Side-chain swaps in a minibinder for a Fusobacterium ulcerans protein

The target is a fascin domain-containing protein from Fusobacterium ulcerans.

Target sequence: MKIMKEVTVAIAISGGKYLTAVNRGGMGEKENLLSIHTDAKAIGPWEEFSFEKCDDTHVAIKTGSGKYLSIKSNNNTDPGNAFPVHTDAVWIREWERFTLCYLENGKYALRTASGNYVTFVNNGGMSDKYLQLSTDATTITPKEKVQVILVP

Starting binder sequence: MPEFSRADLLAYIEFFLSSDADNVSPALANILAHNILRALARRAREGGFSDEDFDFDDFDEDFDFSPAEFRRFARRHRRVLERIAGLDD

Computed backbone of the complex, before any changes:
Amino acid sequence: MKIMKEVTVAIAISGGKYLTAVNRGGMGEKENLLSIHTDAKAIGPWEEFSFEKCDDTHVAIKTGSGKYLSIKSNNNTDPGNAFPVHTDAVWIREWERFTLCYLENGKYALRTASGNYVTFVNNGGMSDKYLQLSTDATTITPKEKVQVILVP
Amino acid sequence: MPEFSRADLLAYIEFFLSSDADNVSPALANILAHNILRALARRAREGGFSDEDFDFDDFDEDFDFSPAEFRRFARRHRRVLERIAGLDD
Repeated sequence: MKIMKEVTVAIAISGGKYLTAVNRGGMGEKENLLSIHTDAKAIGPWEEFSFEKCDDTHVAIKTGSGKYLSIKSNNNTDPGNAFPVHTDAVWIREWERFTLCYLENGKYALRTASGNYVTFVNNGGMSDKYLQLSTDATTITPKEKVQVILVP
Repeated sequence: MPEFSRADLLAYIEFFLSSDADNVSPALANILAHNILRALARRAREGGFSDEDFDFDDFDEDFDFSPAEFRRFARRHRRVLERIAGLDD
């Protein structure tokens, strides 16, 4: 039981790239173009996450700093329609809840509470001055598919 | 890609054979099963594992196990999986 209580993962995108929470997380919505990168080629501390169970179908995605990925807009819009993904949430509400949807061949999609999917813009690797993730996809294409890599 | 030690692989096999696997979220259990089975399959291929009781070519494509299905699989094949985890150590 002890070794399974909190498991560290990396989230791999196509082309050998990884999702990065810059500074191990804790960056707000205003910093959304700086809070997430998708071009890391190795797993370092900023690419390590854990999934915290919310219920049978939902998890929160915790960064190394202990804060969560969130799609909450400063405008307090519908969960799942906010395009910025930020890493500063300290509690789990609708905007921090995701479903890991298994697809095939060890690939997953991340679905927001509103039923939309997280998209890795351009299959990852965007320059840090552009949007890295969007959250408005209603279908799954290669840009929504990730592998989840267990970090020993 | 991270590599799993022999001890890690054996611990994960033991985890799935125990009732503790029922206490994690289904999504996490599925992720663990896929990662561990992929690591074992790679060890078997790279180590030249040959066993007339077991064909690993069937595992690369359809690892869509629920936690209960993976536990039944691991129980059925425990000896083979543990032998593979010990290859090249």

Every structure and every verdict on binding here comes from computation rather than from experiment.

The first design makes the swap Y12W in the binder's first helix, and it comes out level with the start in the prediction. Tryptophan offers a larger aromatic face than tyrosine, but neither version settles into a trustworthy position on the target, so there are no contacts to compare. The starting sequence remains the working design.

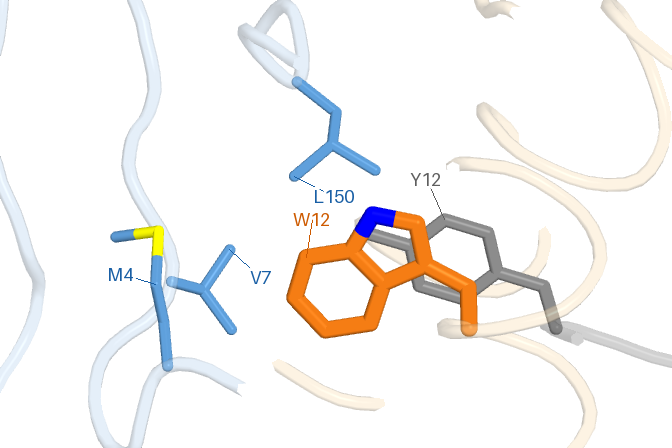
Y12W is shown near target M4, V7 and L150, with the old side chain in gray, the new one in orange and the target's residues in blue. In every panel, a dashed line is a polar contact in that particular model; the description keeps to bonds found in a majority of the models.

N35F+E61L comes out behind in the prediction. It replaces two polar side chains with hydrophobic ones, at position 35 in the binder's third helix and at position 61 in a loop. Phenylalanine cannot make the hydrogen bonds that an asparagine amide can, which may matter, but the complex is uncertain both before and after, and neither swap can be singled out. The pair is dropped.

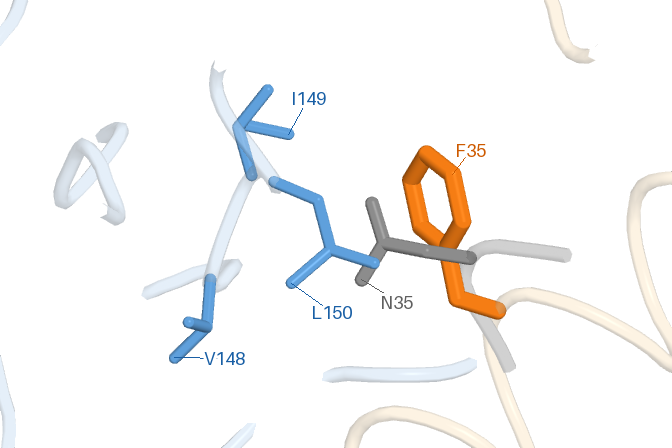
N35F is shown with target V148, I149 and L150.

With F63Y, the prediction is essentially unchanged. The swap adds a hydroxyl to an aromatic ring in a binder loop. The binder still has no dependable placement, so we cannot tell whether that hydroxyl would find a partner, and the working design keeps F63.

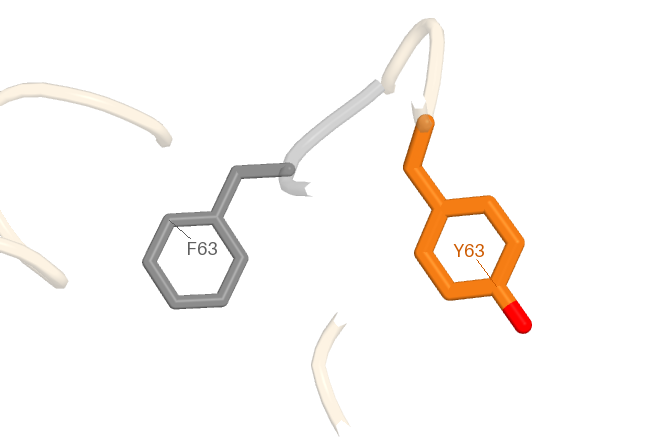
F63Y is shown with the old binder laid onto the new pose and no target residue near enough to draw.

Next is F15R+D64E, which falls behind the start in the prediction. A hydrophobic ring on the binder's first helix becomes a long, charged side chain, and an acidic loop residue grows by a methylene. The first is chemically the more drastic change, though without a credible complex the contacts offer no explanation. Neither is kept.

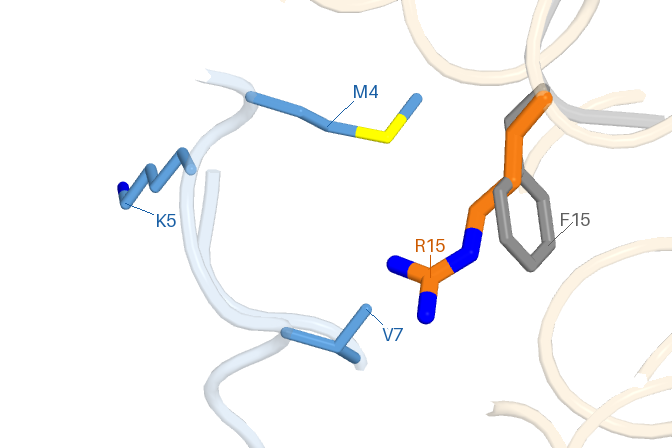
F15R is shown with target M4, K5 and V7, the old binder laid onto the new pose.

H34L leaves the prediction about where it was. Leucine suits a helix and gives this position on the binder's third helix a purely hydrophobic side chain, but the docking stays as uncertain as it is with histidine. The working design does not change.

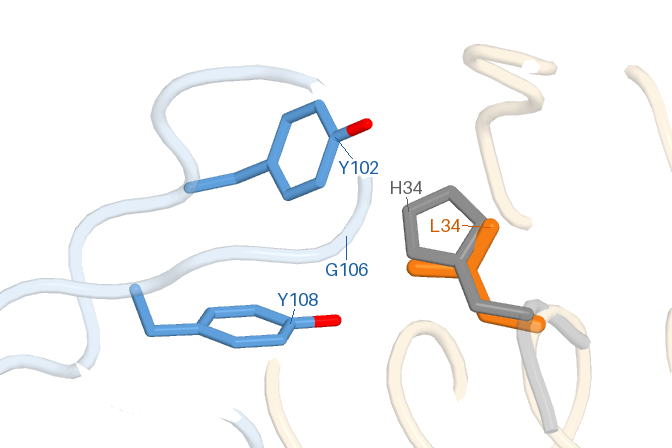
H34L is shown with target Y102, G106 and Y108.

The design with F4G comes out behind in the prediction. Glycine removes the whole side chain and loosens the loop near the binder's N-terminus. Either the lost hydrophobic surface or the added flexibility could be responsible, and with both complexes poorly defined we cannot choose between them. F4 stays.

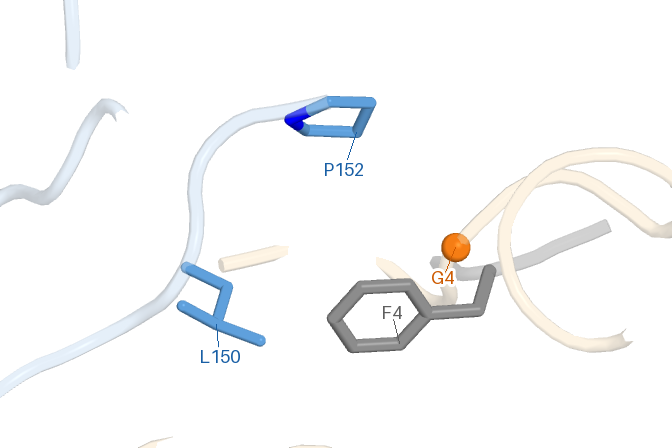
F4G is shown with target L150 and P152.

V24S+I31V comes out ahead in the prediction, and the binder now takes up a well-defined position on the target. S24, in the loop leading into the binder's third helix, only grazes target M4 and K53. V31, within that helix, rests against target Y108 and V148 and makes a backbone hydrogen bond to Y108. A small polar residue may suit the loop better than valine, or the shorter side chain at 31 may let the helix seat itself. The swaps arrive together, so neither can take the credit, and both go into the working design.

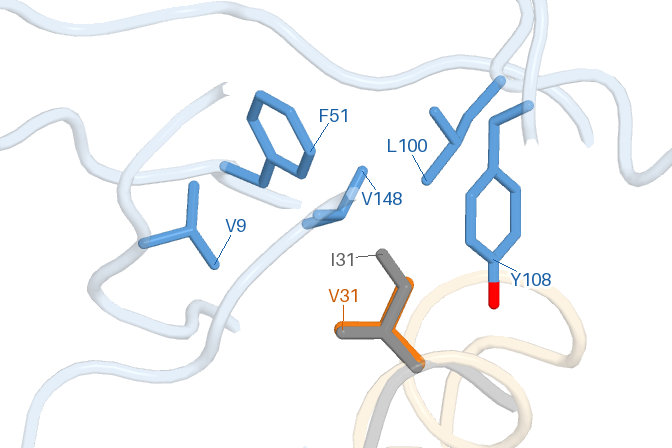
I31V is shown among target V9, F51, L100, Y108 and V148.

A27P+G86S lands behind the new working design in the prediction, and the defined placement is lost. Binder A27, near the start of the third helix, had been lying against target L100, whereas G86 in the fourth helix had no lasting contact. Proline adds a ring and constrains the backbone at a point where the helix meets the target, which makes it the likelier culprit, although an indirect effect of serine is possible. Both are discarded.

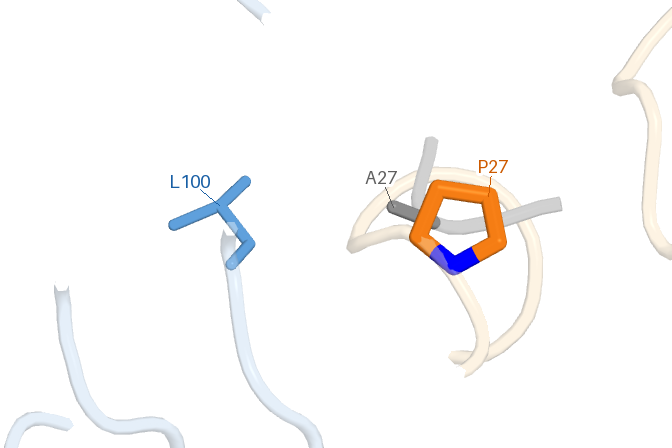
A27P is shown beside target L100.

For N30H, the result is a tie in the prediction. Binder N30 lies against target Y102 and Y108 and hydrogen-bonds to Y108. Histidine keeps the hydrogen bond and the contact with Y102, but it gives up the packing against Y108, and binder H34, one turn along the helix, loses touch with Y102. The preserved hydrogen bond may be why the swap is tolerated. The working design retains N30.

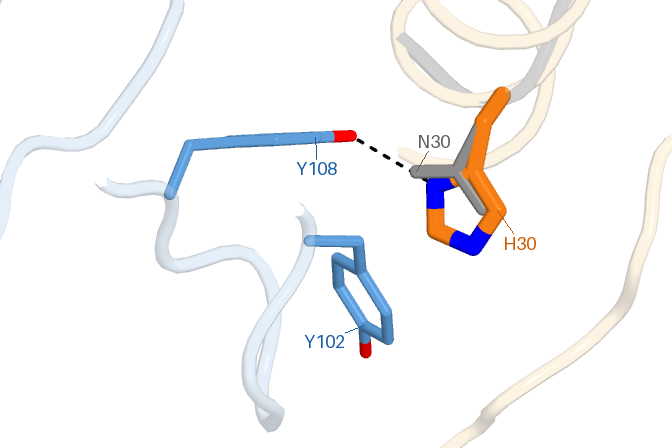
N30H is shown with target Y102 and Y108.

L32I+R38A, both in the binder's third helix, moves ahead in the prediction. L32 had touched target I3, V7 and L150, and isoleucine holds on to V7 and L150. R38 had only brushed target Q147, and alanine makes no persistent contact. With nothing added at either position, the contacts do not explain the gain. The branched isoleucine may fit this hydrophobic patch better, or the helix may benefit from shedding a long, charged side chain that was doing little. Both swaps are carried forward.

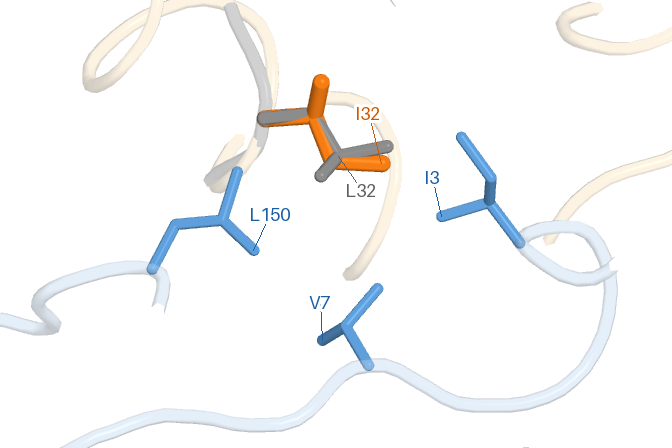
L32I is shown with target I3, V7 and L150.

S25N+V31I finishes level with the working design in the prediction. In the binder's loop, N25 keeps the contact that serine had with target K53 and adds hydrogen bonds to the backbone of target D55, D56 and H58. I31 reaches target F51 as well as Y108 and V148, and it makes a backbone hydrogen bond to Y108. Elsewhere, binder N23 gains a backbone hydrogen bond to target K53, and binder I36 meets target L150.

A richer set of contacts does not necessarily make a better design. Hydrogen bonds in an exposed loop compete with water, which may limit their value here, or one swap may offset the other. Neither is adopted.

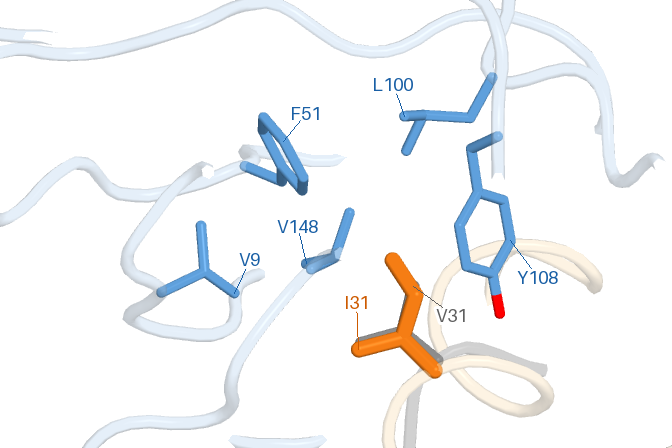
V31I is shown among target V9, F51, L100, Y108 and V148.

E61L on its own comes out ahead in the prediction. The glutamate in this binder loop had only a glancing contact with target N105, and leucine has no regular partner at all. What changes is its neighbor, binder D62, which now hydrogen-bonds to target Y102 and lies against target E104. The benefit therefore seems indirect, perhaps because the loop rearranges or carries less negative charge near E104. The earlier setback with N35F+E61L may have been due to N35F, though the background was different then. L61 joins the working design.

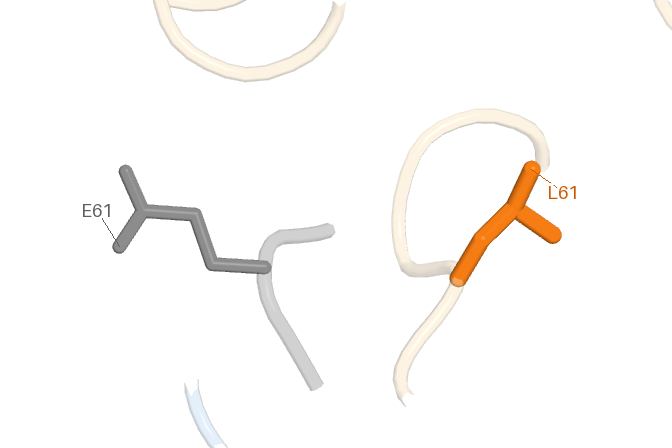
E61L is shown with the old binder laid onto the new pose and no target residue within drawing range.

N30H+F63A makes no appreciable difference in the prediction. Binder H30 again preserves the hydrogen bond to target Y108, and it picks up contact with target Y102. Alanine at binder position 63 loses the faint touch that phenylalanine had with Y102. Meanwhile binder H34 trades target Y102 for G106, and binder L28 loses target E6. In both designs with H30, H34 parts from Y102, which suggests that the two histidines compete for that tyrosine. The ring of F63 appears dispensable in this setting, but the working design stays as it is.

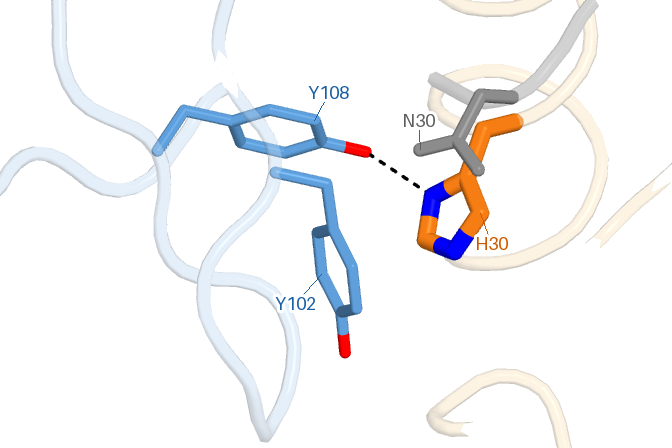
N30H is shown alongside target Y102 and Y108.

P26R+A27P falls far behind in the prediction, leaving the binder without a reliable docking position. Binder P26 had rested against target D56, and A27 against target L100. Arginine might look like a natural partner for that aspartate, but no such pairing can be established. Together the swaps move the proline one step into the helix and put a large, flexible residue in its old place, which plausibly disturbs how the helix begins. Both are rejected.

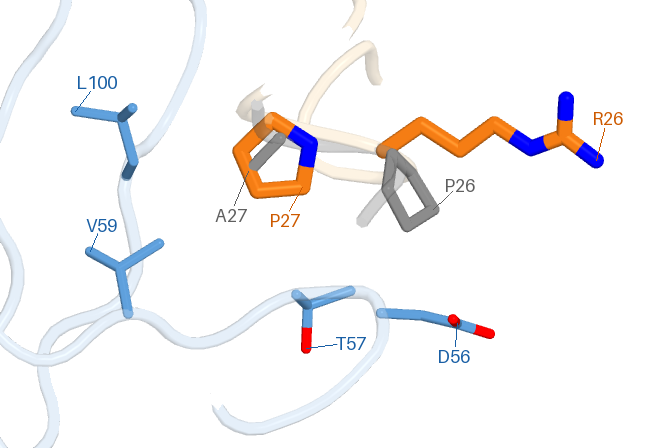
P26R and A27P are shown with target D56, T57, V59 and L100.

A27P+A74V also comes out far behind in the prediction, and again the complex becomes uncertain. Binder A74, in the fourth helix, had no sustained contact with the target, while A27 had its contact with target L100. All three designs containing A27P lose their placement, each with a different second swap. Proline is never tested alone, but the simplest reading is that its ring and rigid backbone fit poorly where alanine sits against L100. The working design keeps both alanines.

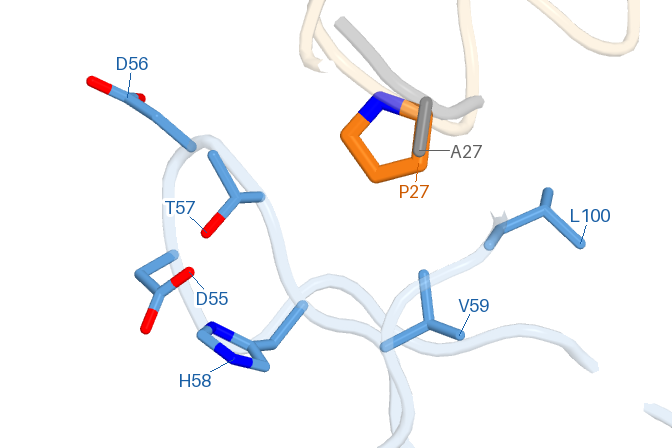
A27P is shown with target D55, D56, T57, H58, V59 and L100.

With L28A+N30D, the design drops far behind in the prediction and no longer docks convincingly. Binder L28 had been nestled against target K5, E6 and F51, and binder N30 had hydrogen-bonded to target Y108. Alanine removes most of the leucine's hydrophobic surface. Aspartate has nearly the shape of asparagine, but it brings a negative charge and loses the amide's ability to donate a hydrogen bond, an ability that histidine retains. Either change could be damaging, and neither is kept.

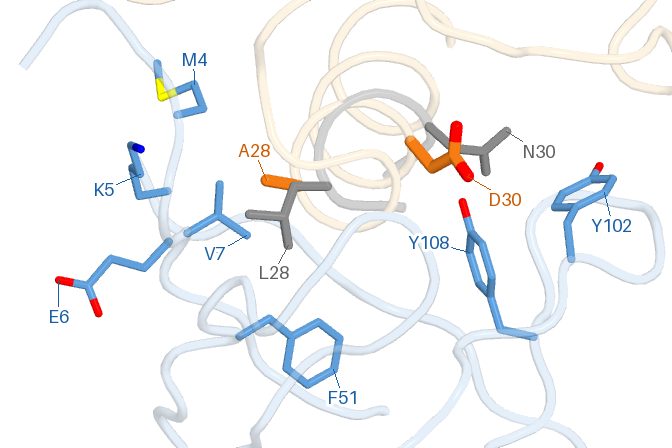
L28A and N30D are shown with target M4, K5, E6, V7, F51, Y102 and Y108, the variant laid onto the earlier design's pose.

F4L+V31I comes out ahead in the prediction. L4, in the binder's N-terminal loop, lies against target L150 and P152 just as phenylalanine did. Binder I31 keeps the contacts of valine with target Y108 and V148 and extends to F51, L100 and L150, while binder N30 gains a backbone hydrogen bond to Y108. Fuller filling of this hydrophobic pocket is an attractive explanation, but V31I gave no net gain alongside S25N, so F4L or the changed background may matter as well. Both swaps enter the working design.

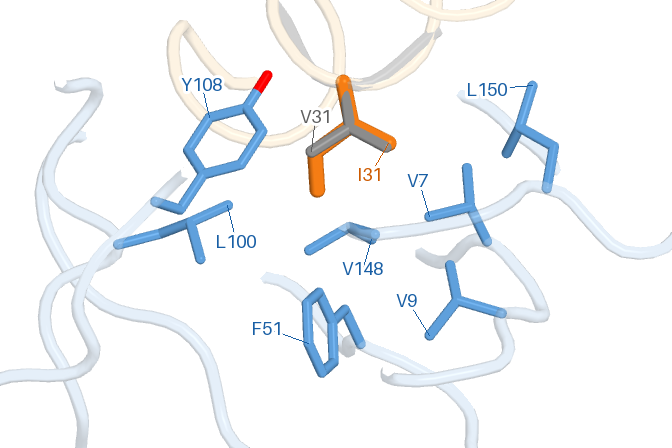
V31I is shown among target V7, V9, F51, L100, Y108, V148 and L150.

This design is the best of the run, far ahead of the start in the prediction and with a confidently modelled interface. It carries F4L+V24S+L32I+R38A+E61L. Position 31 is back to its original isoleucine, so valine is not needed for a defined complex in this background. That hints that V24S was the useful half of its pair, and S24 now hydrogen-bonds to the backbone of target M4.

Final binder sequence: MPELSRADLLAYIEFFLSSDADNSSPALANIIAHNILAALARRAREGGFSDEDFDFDDFDLDFDFSPAEFRRFARRHRRVLERIAGLDD

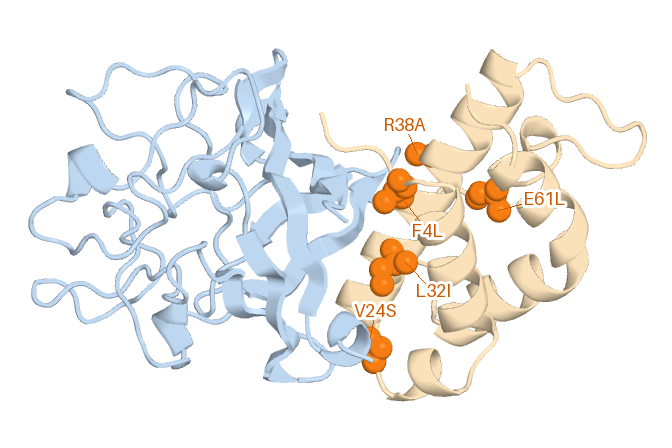
The whole final complex is shown with the target in pale blue, the binder in pale orange and the side chains that differ from the start as orange spheres.

What the predictions favor against this target is a helix that lays aliphatic side chains onto its hydrophobic strands. Binder I31 sits among target F51, L100, Y108, V148 and L150, binder I32 covers target I3, V7 and L150, and binder L28 lies against target K5, E6 and F51. At the start of that helix, the favored arrangement is proline at 26 against target D56 and a small alanine at 27 against target L100. More hydrophobic cover comes from binder L4 on target L150 and P152, and from binder Y12 and F15 on the target's N-terminal residues around I3.

Around that core, the predictions favor polar groups with specific partners. Binder position 30 takes asparagine or histidine to hydrogen-bond with target Y108, binder N35 bonds to the backbone of target V148 and L150, and binder S24 to the backbone of target M4. Binder D62 reaches target Y102 and the backbone of N105, apparently helped by leucine in place of glutamate at 61.

The clearest things to avoid are proline at binder position 27 and the combination of a shortened 28 with an acidic 30. Glycine at 4 also fares poorly, as do the pairs containing F15R or N35F, although those results come from uncertain complexes. Extra contacts alone, such as the loop hydrogen bonds of binder N25, are no guarantee of better predicted binding.